Nanobody designs against a Novosphingobium FIST domain-containing protein

Target, the FIST domain-containing protein: MMADTAQGKIIDAFKALFEADSDLSGIGIITDRSPDEAIADEEIPCIVISTEAWGFQNDFSQGQTRHELLINFEYIESSANVGIIGRKAQEVIAYMLAAIGSDPTLGGRLEDFDERDVAPPMDNGKSIGGSSLQGLCTFYTPRRDHFTIVGVGGATF

Starting nanobody, numbered sequentially along the chain: QVQLQESGGGLVAAGGSLRLSCAASGNIYDFNNMGWYRQAPGKERELVASITSFGRTAYADSVKGRFTISRDNAKNTVYLAMASLKPEDTAVYYCAASRRWIGFYFRYNPDAMQYWGQGTQVTVSS

A model of the two together, with the target as the first chain:
């Protein structure tokens, strides 16, 4: 097991949040997949969590770094019927948003989570369909320490 | 109104190289996804390579390691560098773009793209 960076801790916290959610029951949560790697049939249905972009800015006054992490959540389901996938894919987006809404700071790790975009239900022209959610996470680390999250109220993670 | 114009196609011997360009008339920052697709006679249009506005790329297995997609936002242009070309790469190559963000697993479907160029022919002779 590699050491958990602050970014990895945030991704793992989303995984735990979704795995604990009863409305997302039966949907596997995948967090360590290259964008070029295929999803195996036995992994479907799933939500793949990945990082789209990461930026940061040092805060001179606090000895901290403010991070902005753009995260993708991609729901993947097998389909022979696009219409059925469309309704289910919309429901899964709503369930992910509700789960995030139940703990939008991930137990105090995030200053903010800002849902930015939703890709509507679609298929890949072959055997899978689904939908996607993208959101921006804002969080802090100590300056030059990207393994520790400085959370709400001064808690560390 | 978005327009995409491909250039750089042509005839090349097997093992050769080509560089395709796609100039966009719109603000390229508005496109969350851009890519190259190709269609050989009698076949379906297929993804060759894609790139997000943040520079994340994906490639079809058949071109991985030989082709490189890149994006120059200042020039409003996306490129496809093609090396070690094979006769099987012969196709019309299309530039495509979408303003809407498209998840990585769904960009293989050409119907996800909103805008298409006219295509440029690439012919690889043995």
């Amino acid at each position: 097991m590699m050491a958990d960076t602050a970014q990895g801790k945030i991704i793992d916290a989303f995984k735990a949040l979704f795995e604990a959610d009863s409305d997302l029951s039966g949907i596997g949560i995948i967090t360590d997949r290259s964008p070029d790697e295929a999803i195996a049939d036995e992994e479907i249905p799933c939500i793949v969590i990945s990082t789209e972009a990461w930026g940061f800015q040092n805060d001179f006054s606090q000895g901290q770094t403010r991070h902005e992490l753009l995260i993708n959540f991609e729901y993947i389901e097998s389909s022979a019927n696009v219409g059925i996938i469309g309704r289910k894919a919309q429901e899964v987006i709503a369930y992910m948003l509700a789960a995030i809404g139940s703990d939008p700071t991930l137990g105090g790790r995030l200053e903010d989570f800002d849902e930015r975009d939703v890709a509507p239900p679609m298929d890949n022209g072959k055997s899978i369909g689904g939908s996607s959610l993208q959101g921006l996470c804002t969080f802090y680390t100590p300056r030059r320490d990207h393994f520790t999250i400085v959370g709400v109220g001064g808690a560390t993670f | 109104q978005v327009q995409l114009q491909e250039s750089g196609g042509g005839l090349v011997a097997a093992g050769g190289s080509l560089r395709l360009s796609c100039a966009a008339s719109g603000n390229i920052y508005d496109f969350n996804n851009m890519g190259w697709y190709r269609q050989a006679p009698g076949k379906e249009r297929e993804l060759v390579a894609s790139i997000t506005s943040f520079g994340r790329t994906a490639y079809a297995d058949s071109v991985k390691g030989r082709f490189t997609i890149s994006r120059d936002n200042a020039k409003n242009t996306v490129y496809l560098a093609m090396a070690s070309l094979k006769p099987e790469d012969t196709a019309v190559y299309y530039c495509a773009a979408s303003r809407r963000w498209i998840g990585f697993y769904f960009r293989y479907n050409p119907d996800a793209m909103q805008y298409w160029g006219q295509g440029t022919q690439v012919t690889v002779s043995s």

All structures here are models of the target with its binder, and the binding outcomes drawn from them are predictions rather than measurements.

1. The starting nanobody, the first template, received two edits: A to D at position 58 in CDR2 and Y to N at position 105 in CDR3. A58 had grazed target D36, while Y105 had packed against target I39, V48, E74 and I76. The design was a poorer predicted binder and was dropped. It gave no reliable pose. Removing a ring from a largely hydrophobic patch, or placing an acid near target D36, could each have been responsible.

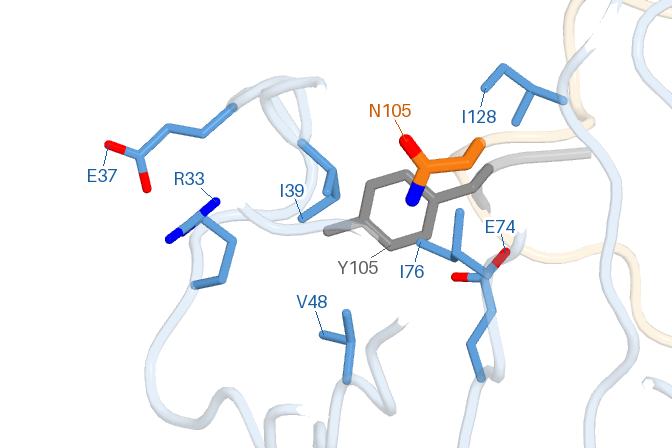
Y to N at position 105 near target I39, V48, E74 and I76, with the old side chain gray, the new one orange and target residues blue. Dashes in these pictures mark polar contacts in a single prediction; the discussion ignores those that don't recur across predictions.

2. The edits were N to K at position 32 in CDR1 and R to S at position 56 in CDR2. N32 had no lasting target contact. R56 had packed and formed a salt bridge with target E52, and hydrogen-bonded to the backbone of target T51. This design outperformed the template in silico and replaced it. K32 formed a salt bridge with target D117, while S56 only brushed target E52. The new charge pair may have outweighed the lost one, though neither edit was tested alone.

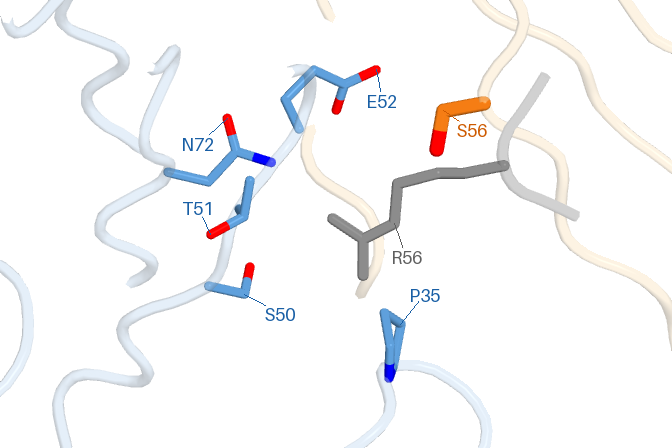
R to S at position 56, with target S50, T51 and E52.

3. N to S at position 109 changed a CDR3 residue that had hydrogen-bonded to the side chain and backbone of target D123 and rested on target N124 and G125. Predicted binding was about the same, and the template stayed. S109 kept only the packing on target N124, suggesting that those loop hydrogen bonds contributed little net benefit.

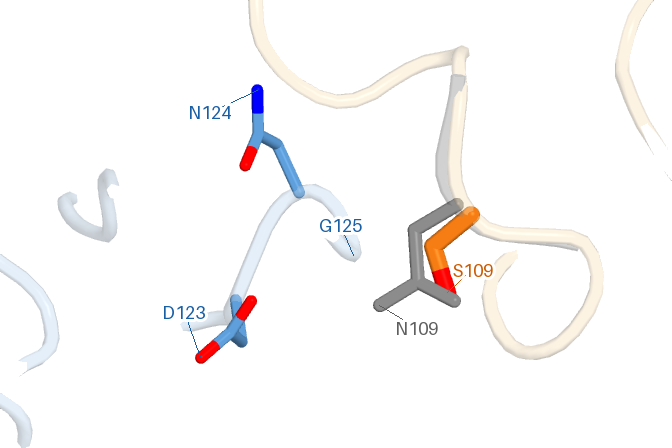
N to S at position 109, with target D123, N124 and G125.

4. F to K at position 54 in CDR2 was paired with F to V at position 106 in CDR3. F54 had lain against target E52, A53 and L70, and F106 against target M122, D123, N124, I128, G129 and G130. The pair underperformed in silico and was not kept. K54 touched the same residues as before, but V106 reached only target M122. The reduced packing at 106 was a plausible cause, although a cost from the lysine could not be excluded.

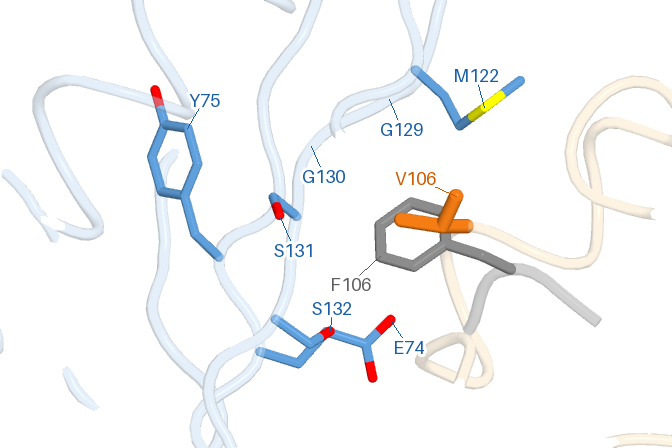
F to V at position 106, with target M122, G129 and G130.

5. This design combined T to S at position 52 in CDR2 with D to N at position 111 in CDR3. Binder T52 had hydrogen-bonded to and packed against target E52, whereas D111 had no steady contact. The result was a better predicted binder, which became the template. S52 retained the hydrogen bond without the packing, and N111 also stayed clear of the target. The contacts did not explain the gain, though removing a negative charge may have helped against this acidic surface.

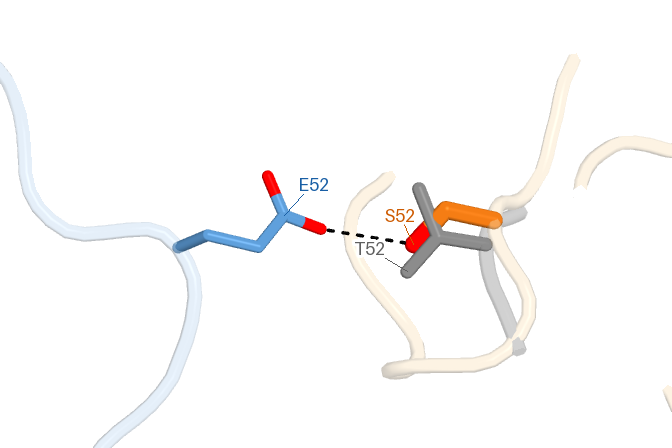
T to S at position 52, with target E52.

6. The single edit was Y to G at position 105, where the ring had covered target I39, V48, E74 and I76. In silico, the design underperformed the template by a wide margin and was discarded. No dependable pose emerged. Glycine has no side chain to cover the hydrophobic patch, and it may also have loosened CDR3.

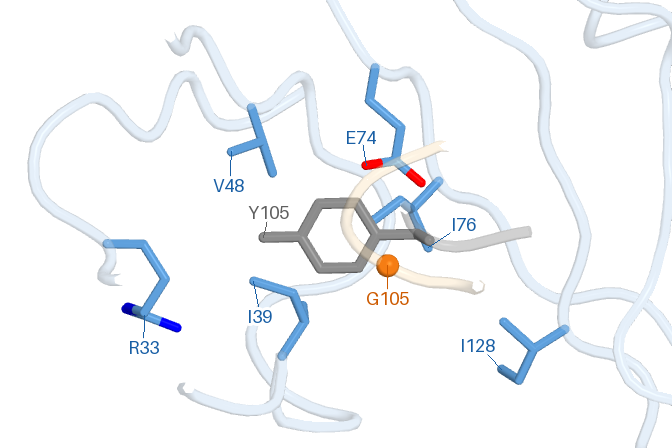
Y to G at position 105, with target I39, V48, E74 and I76.

7. F to T at position 106 replaced the ring that had spanned target M122 to N124 and I128 to G130. This was a poorer predicted binder, so F106 remained. T106 touched target M122 and hydrogen-bonded to target E74 through both side chain and backbone. Binder Y59 and Y105 gained backbone hydrogen bonds to target D36 and E74, respectively, while binder A112 lost contact with target M122. The added polar contacts apparently could not replace broad aromatic packing.

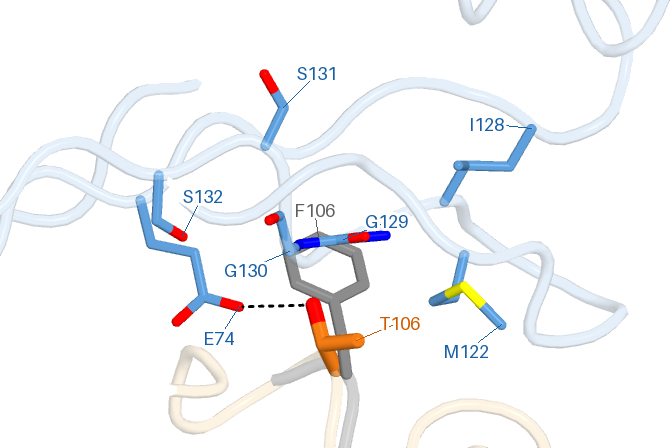
F to T at position 106, with target E74, M122, I128, G129 and G130.

8. Next came N in the same place: F to N at position 106, whose ring had lain along the target stretch from M122 to G130. The design fell far below the template in silico and was set aside. N106 packed only on target M122, and binder N109 lost a hydrogen bond to target D123. A small amide probably covered too little of this surface.

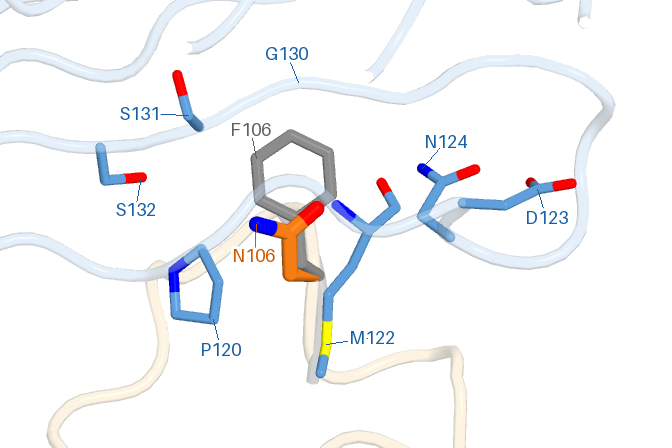
F to N at position 106, with target M122, D123, N124 and G130.

9. F to V at position 106 was now made alone, exchanging the ring on target M122 and its neighbors for a small hydrophobic group. It gave a much poorer predicted binder and was not carried forward. V106 touched target M122, D123 and G129 but missed N124, I128 and G130, while binder Y105 gained a backbone hydrogen bond to target E74. Hydrophobicity alone seemed insufficient without the reach and flat face of phenylalanine.

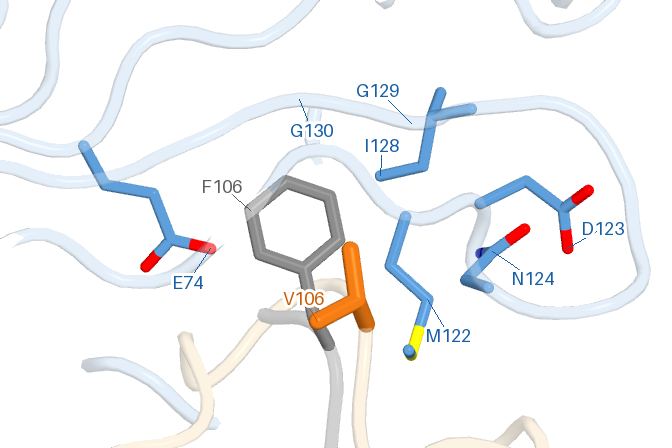
F to V at position 106, with target M122, D123, N124, I128, G129 and G130.

10. Two CDR3 edits were made, W to F at position 101 and N to K at position 109. W101 had packed across target N72, D117 to A119 and S132 to Q134, and N109 had engaged target D123 to G125. The design underperformed in silico, leaving the template unchanged. F101 missed target V118 and L133, and K109 kept its packing but lost the hydrogen bonds to target D123. Binder Y105 traded packing on target E74 for a backbone hydrogen bond, and binder F106 lost target N124. Since serine had been tolerated at 109, the smaller ring at 101 was a reasonable suspect, but lysine's bulk might also have mattered.

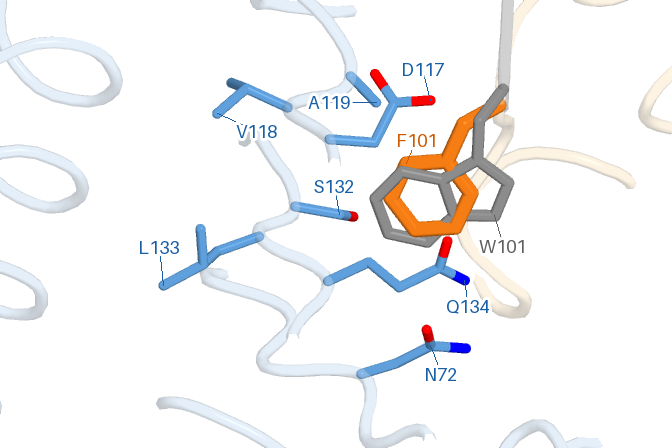
W to F at position 101, with target N72, D117, V118, A119, S132, L133 and Q134.

11. S to L at position 52 replaced the binder hydroxyl that had hydrogen-bonded to target E52. A far poorer predicted binder resulted, and S52 was retained. The complex could not be modeled with confidence. Leucine cannot donate that side-chain hydrogen bond, and it probably crowded the carboxylate.

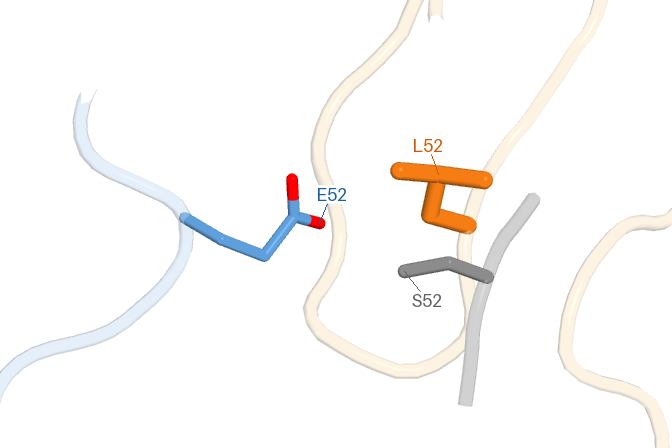
S to L at position 52, with target E52.

12. The edits were G to A at position 103 and Y to F at position 105, both in CDR3. G103 had lightly touched target E74, A119 and S132, and Y105 had sat on target I39, V48, E74 and I76. Despite the small chemical changes, the design underperformed badly in silico and was dropped. A103 packed on target E74. F105 kept the tyrosine's contacts, adding packing on target P35 and a backbone hydrogen bond to target E74. These contacts did not account for the decline. The loop may have needed glycine's flexibility or the tyrosine hydroxyl.

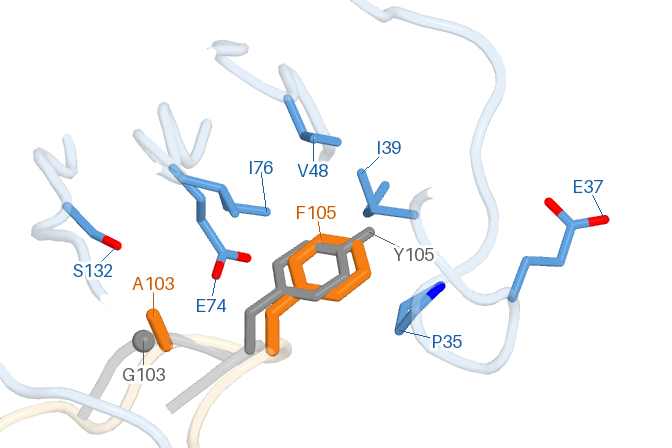
G to A at position 103 and Y to F at position 105, with target P35, I39, V48, E74 and I76.

13. G to E at position 103 accompanied F to I at position 106. G103 had skimmed target E74, A119 and S132, while F106 had covered target M122 and the residues beyond it. This design was a much poorer predicted binder and was not adopted. Its pose was unresolved. Glutamate may have been repelled by target E74, and isoleucine lacked the ring, like the other replacements at 106.

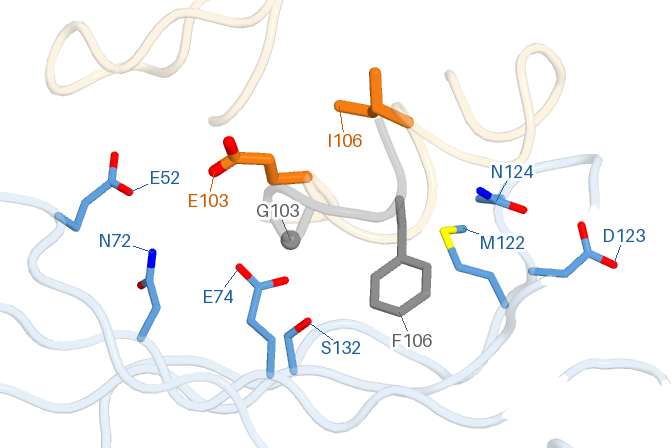
G to E at position 103 and F to I at position 106, laid onto the template's pose, with target E74, M122, D123, N124 and S132.

14. S to N at position 52 was combined with N to R at position 109. Binder S52 had hydrogen-bonded to target E52, and binder N109 to target D123. The combination greatly underperformed the template in silico and was discarded. No convincing pose was found. Both side chains grew, and the earlier leucine result suggested limited room at 52, but the blame could not be assigned.

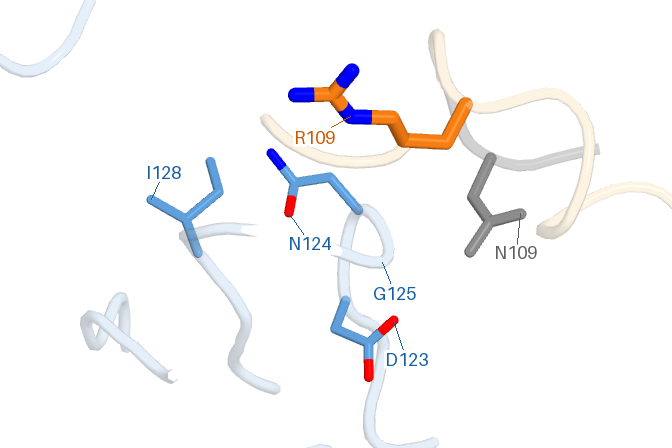
N to R at position 109, with target D123, N124 and G125.

15. Y to R at position 105 put a long, charged side chain where the ring had met target I39, V48, E74 and I76. The design was a far poorer predicted binder, so Y105 stayed. R105 hydrogen-bonded to the backbone of target S34, P35 and E37 and packed on target P35, I39, I76 and I128, but missed V48. Its backbone bonded to target E74, which binder F104 now also packed against. Despite the new bonds, burying a charge among hydrophobic residues probably cost more than it returned.

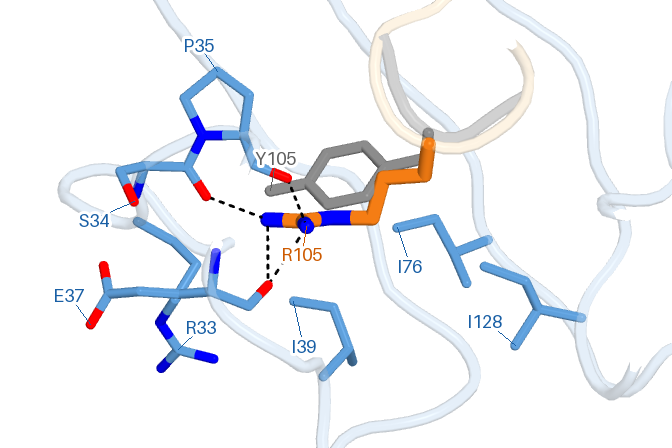
Y to R at position 105, with target S34, P35, E37, I39, I76 and I128.

16. This design carried W to F at position 101 and Y to D at position 105. W101 had spanned the target strands around N72, A119 and L133, and Y105 had covered the patch around target V48. It underperformed severely in silico and was not kept. The model gave no trustworthy pose. Aspartate would have suited neither the hydrophobic patch nor nearby target E74, and the smaller ring at 101 may have added to the loss.

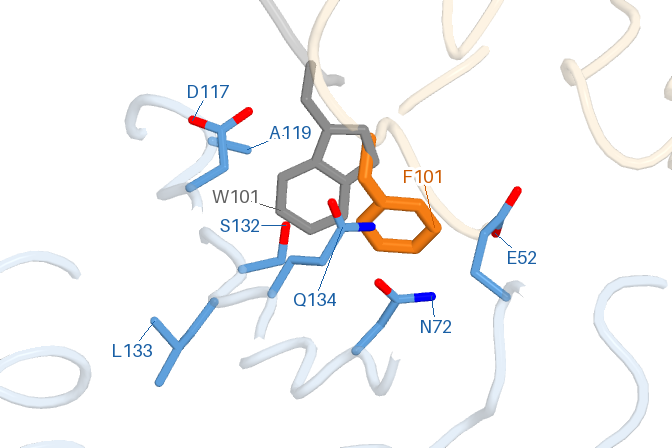
W to F at position 101, with target N72, D117, A119, S132, L133 and Q134.

17. S to D at position 56 was paired with Y to R at position 105. In this template S56 had hydrogen-bonded to target E52, while Y105 had packed on target I39, V48, E74 and I76. The outcome was a much poorer predicted binder, and the template stood. No pose could be assigned with confidence. R105 had already been very costly alone, so any further harm from placing D56 beside target E52 remained uncertain.

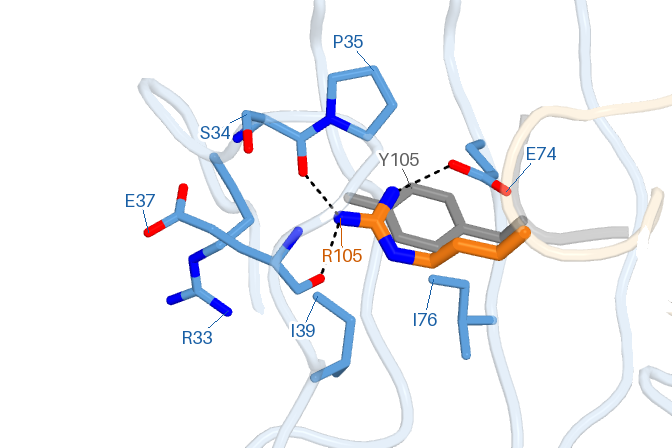
Y to R at position 105, with target P35, I39, E74 and I76.

18. R to V at position 107 changed a CDR3 residue that had made only glancing contact with target E52. The design outperformed the template in silico and took its place. V107 made no steady target contact, so the interface offered no direct explanation. A compact, branched residue might have steadied the loop beside binder F106.

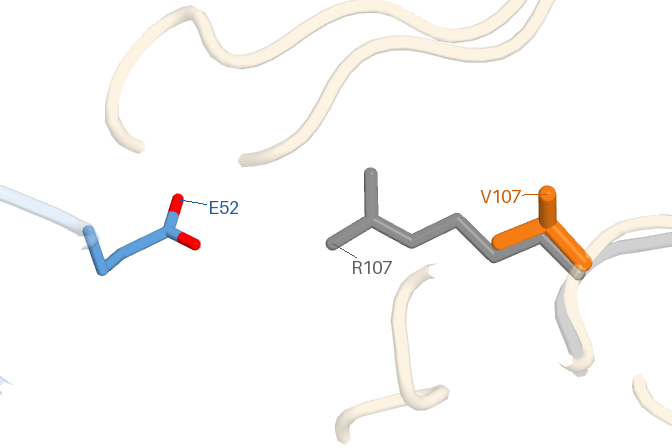
R to V at position 107, with target E52.

Design 18 was the best overall and a far better predicted binder than the start, with a moderately confident modeled interface. It carried N to K at position 32, T to S at 52, R to S at 56, R to V at 107 and D to N at 111.

Final nanobody: QVQLQESGGGLVAAGGSLRLSCAASGNIYDFKNMGWYRQAPGKERELVASISSFGSTAYADSVKGRFTISRDNAKNTVYLAMASLKPEDTAVYYCAASRRWIGFYFVYNPNAMQYWGQGTQVTVSS

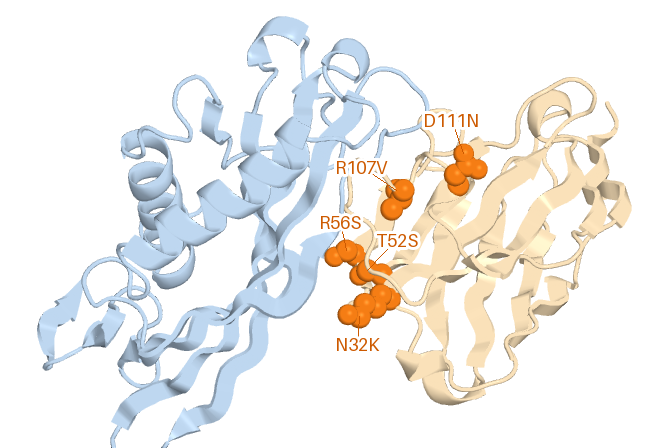
The whole final complex, with the target pale blue, the binder pale orange and side chains that differ from the start as orange spheres.

The predictions favored an interface built on CDR3 aromatics: Y105 on target I39, V48, E74 and I76, F106 along target M122 to N124 and I128 to G130, and probably W101 across target N72, D117 to A119 and S132 to Q134. Binder F104 added packing on target P35 and a backbone hydrogen bond to target E74, while binder F54 covered target E52, A53 and L70.

Around these rings, the favored design met target acids with complementary groups: binder K32 with target D117, framework K64 with target D36, and the small hydroxyls of binder S52 and S56 with target E52. Binder position 109 accepted asparagine or serine, and valine was preferred to arginine at 107.

The predictions argued against small or charged replacements at 105 and against giving up the ring at 106, even for extra hydrogen bonds. They also disfavored bulk at 52. Less certainly, because these edits only came in pairs, they favored keeping G103 and avoiding long basic residues at 109 or new acids facing the target's own.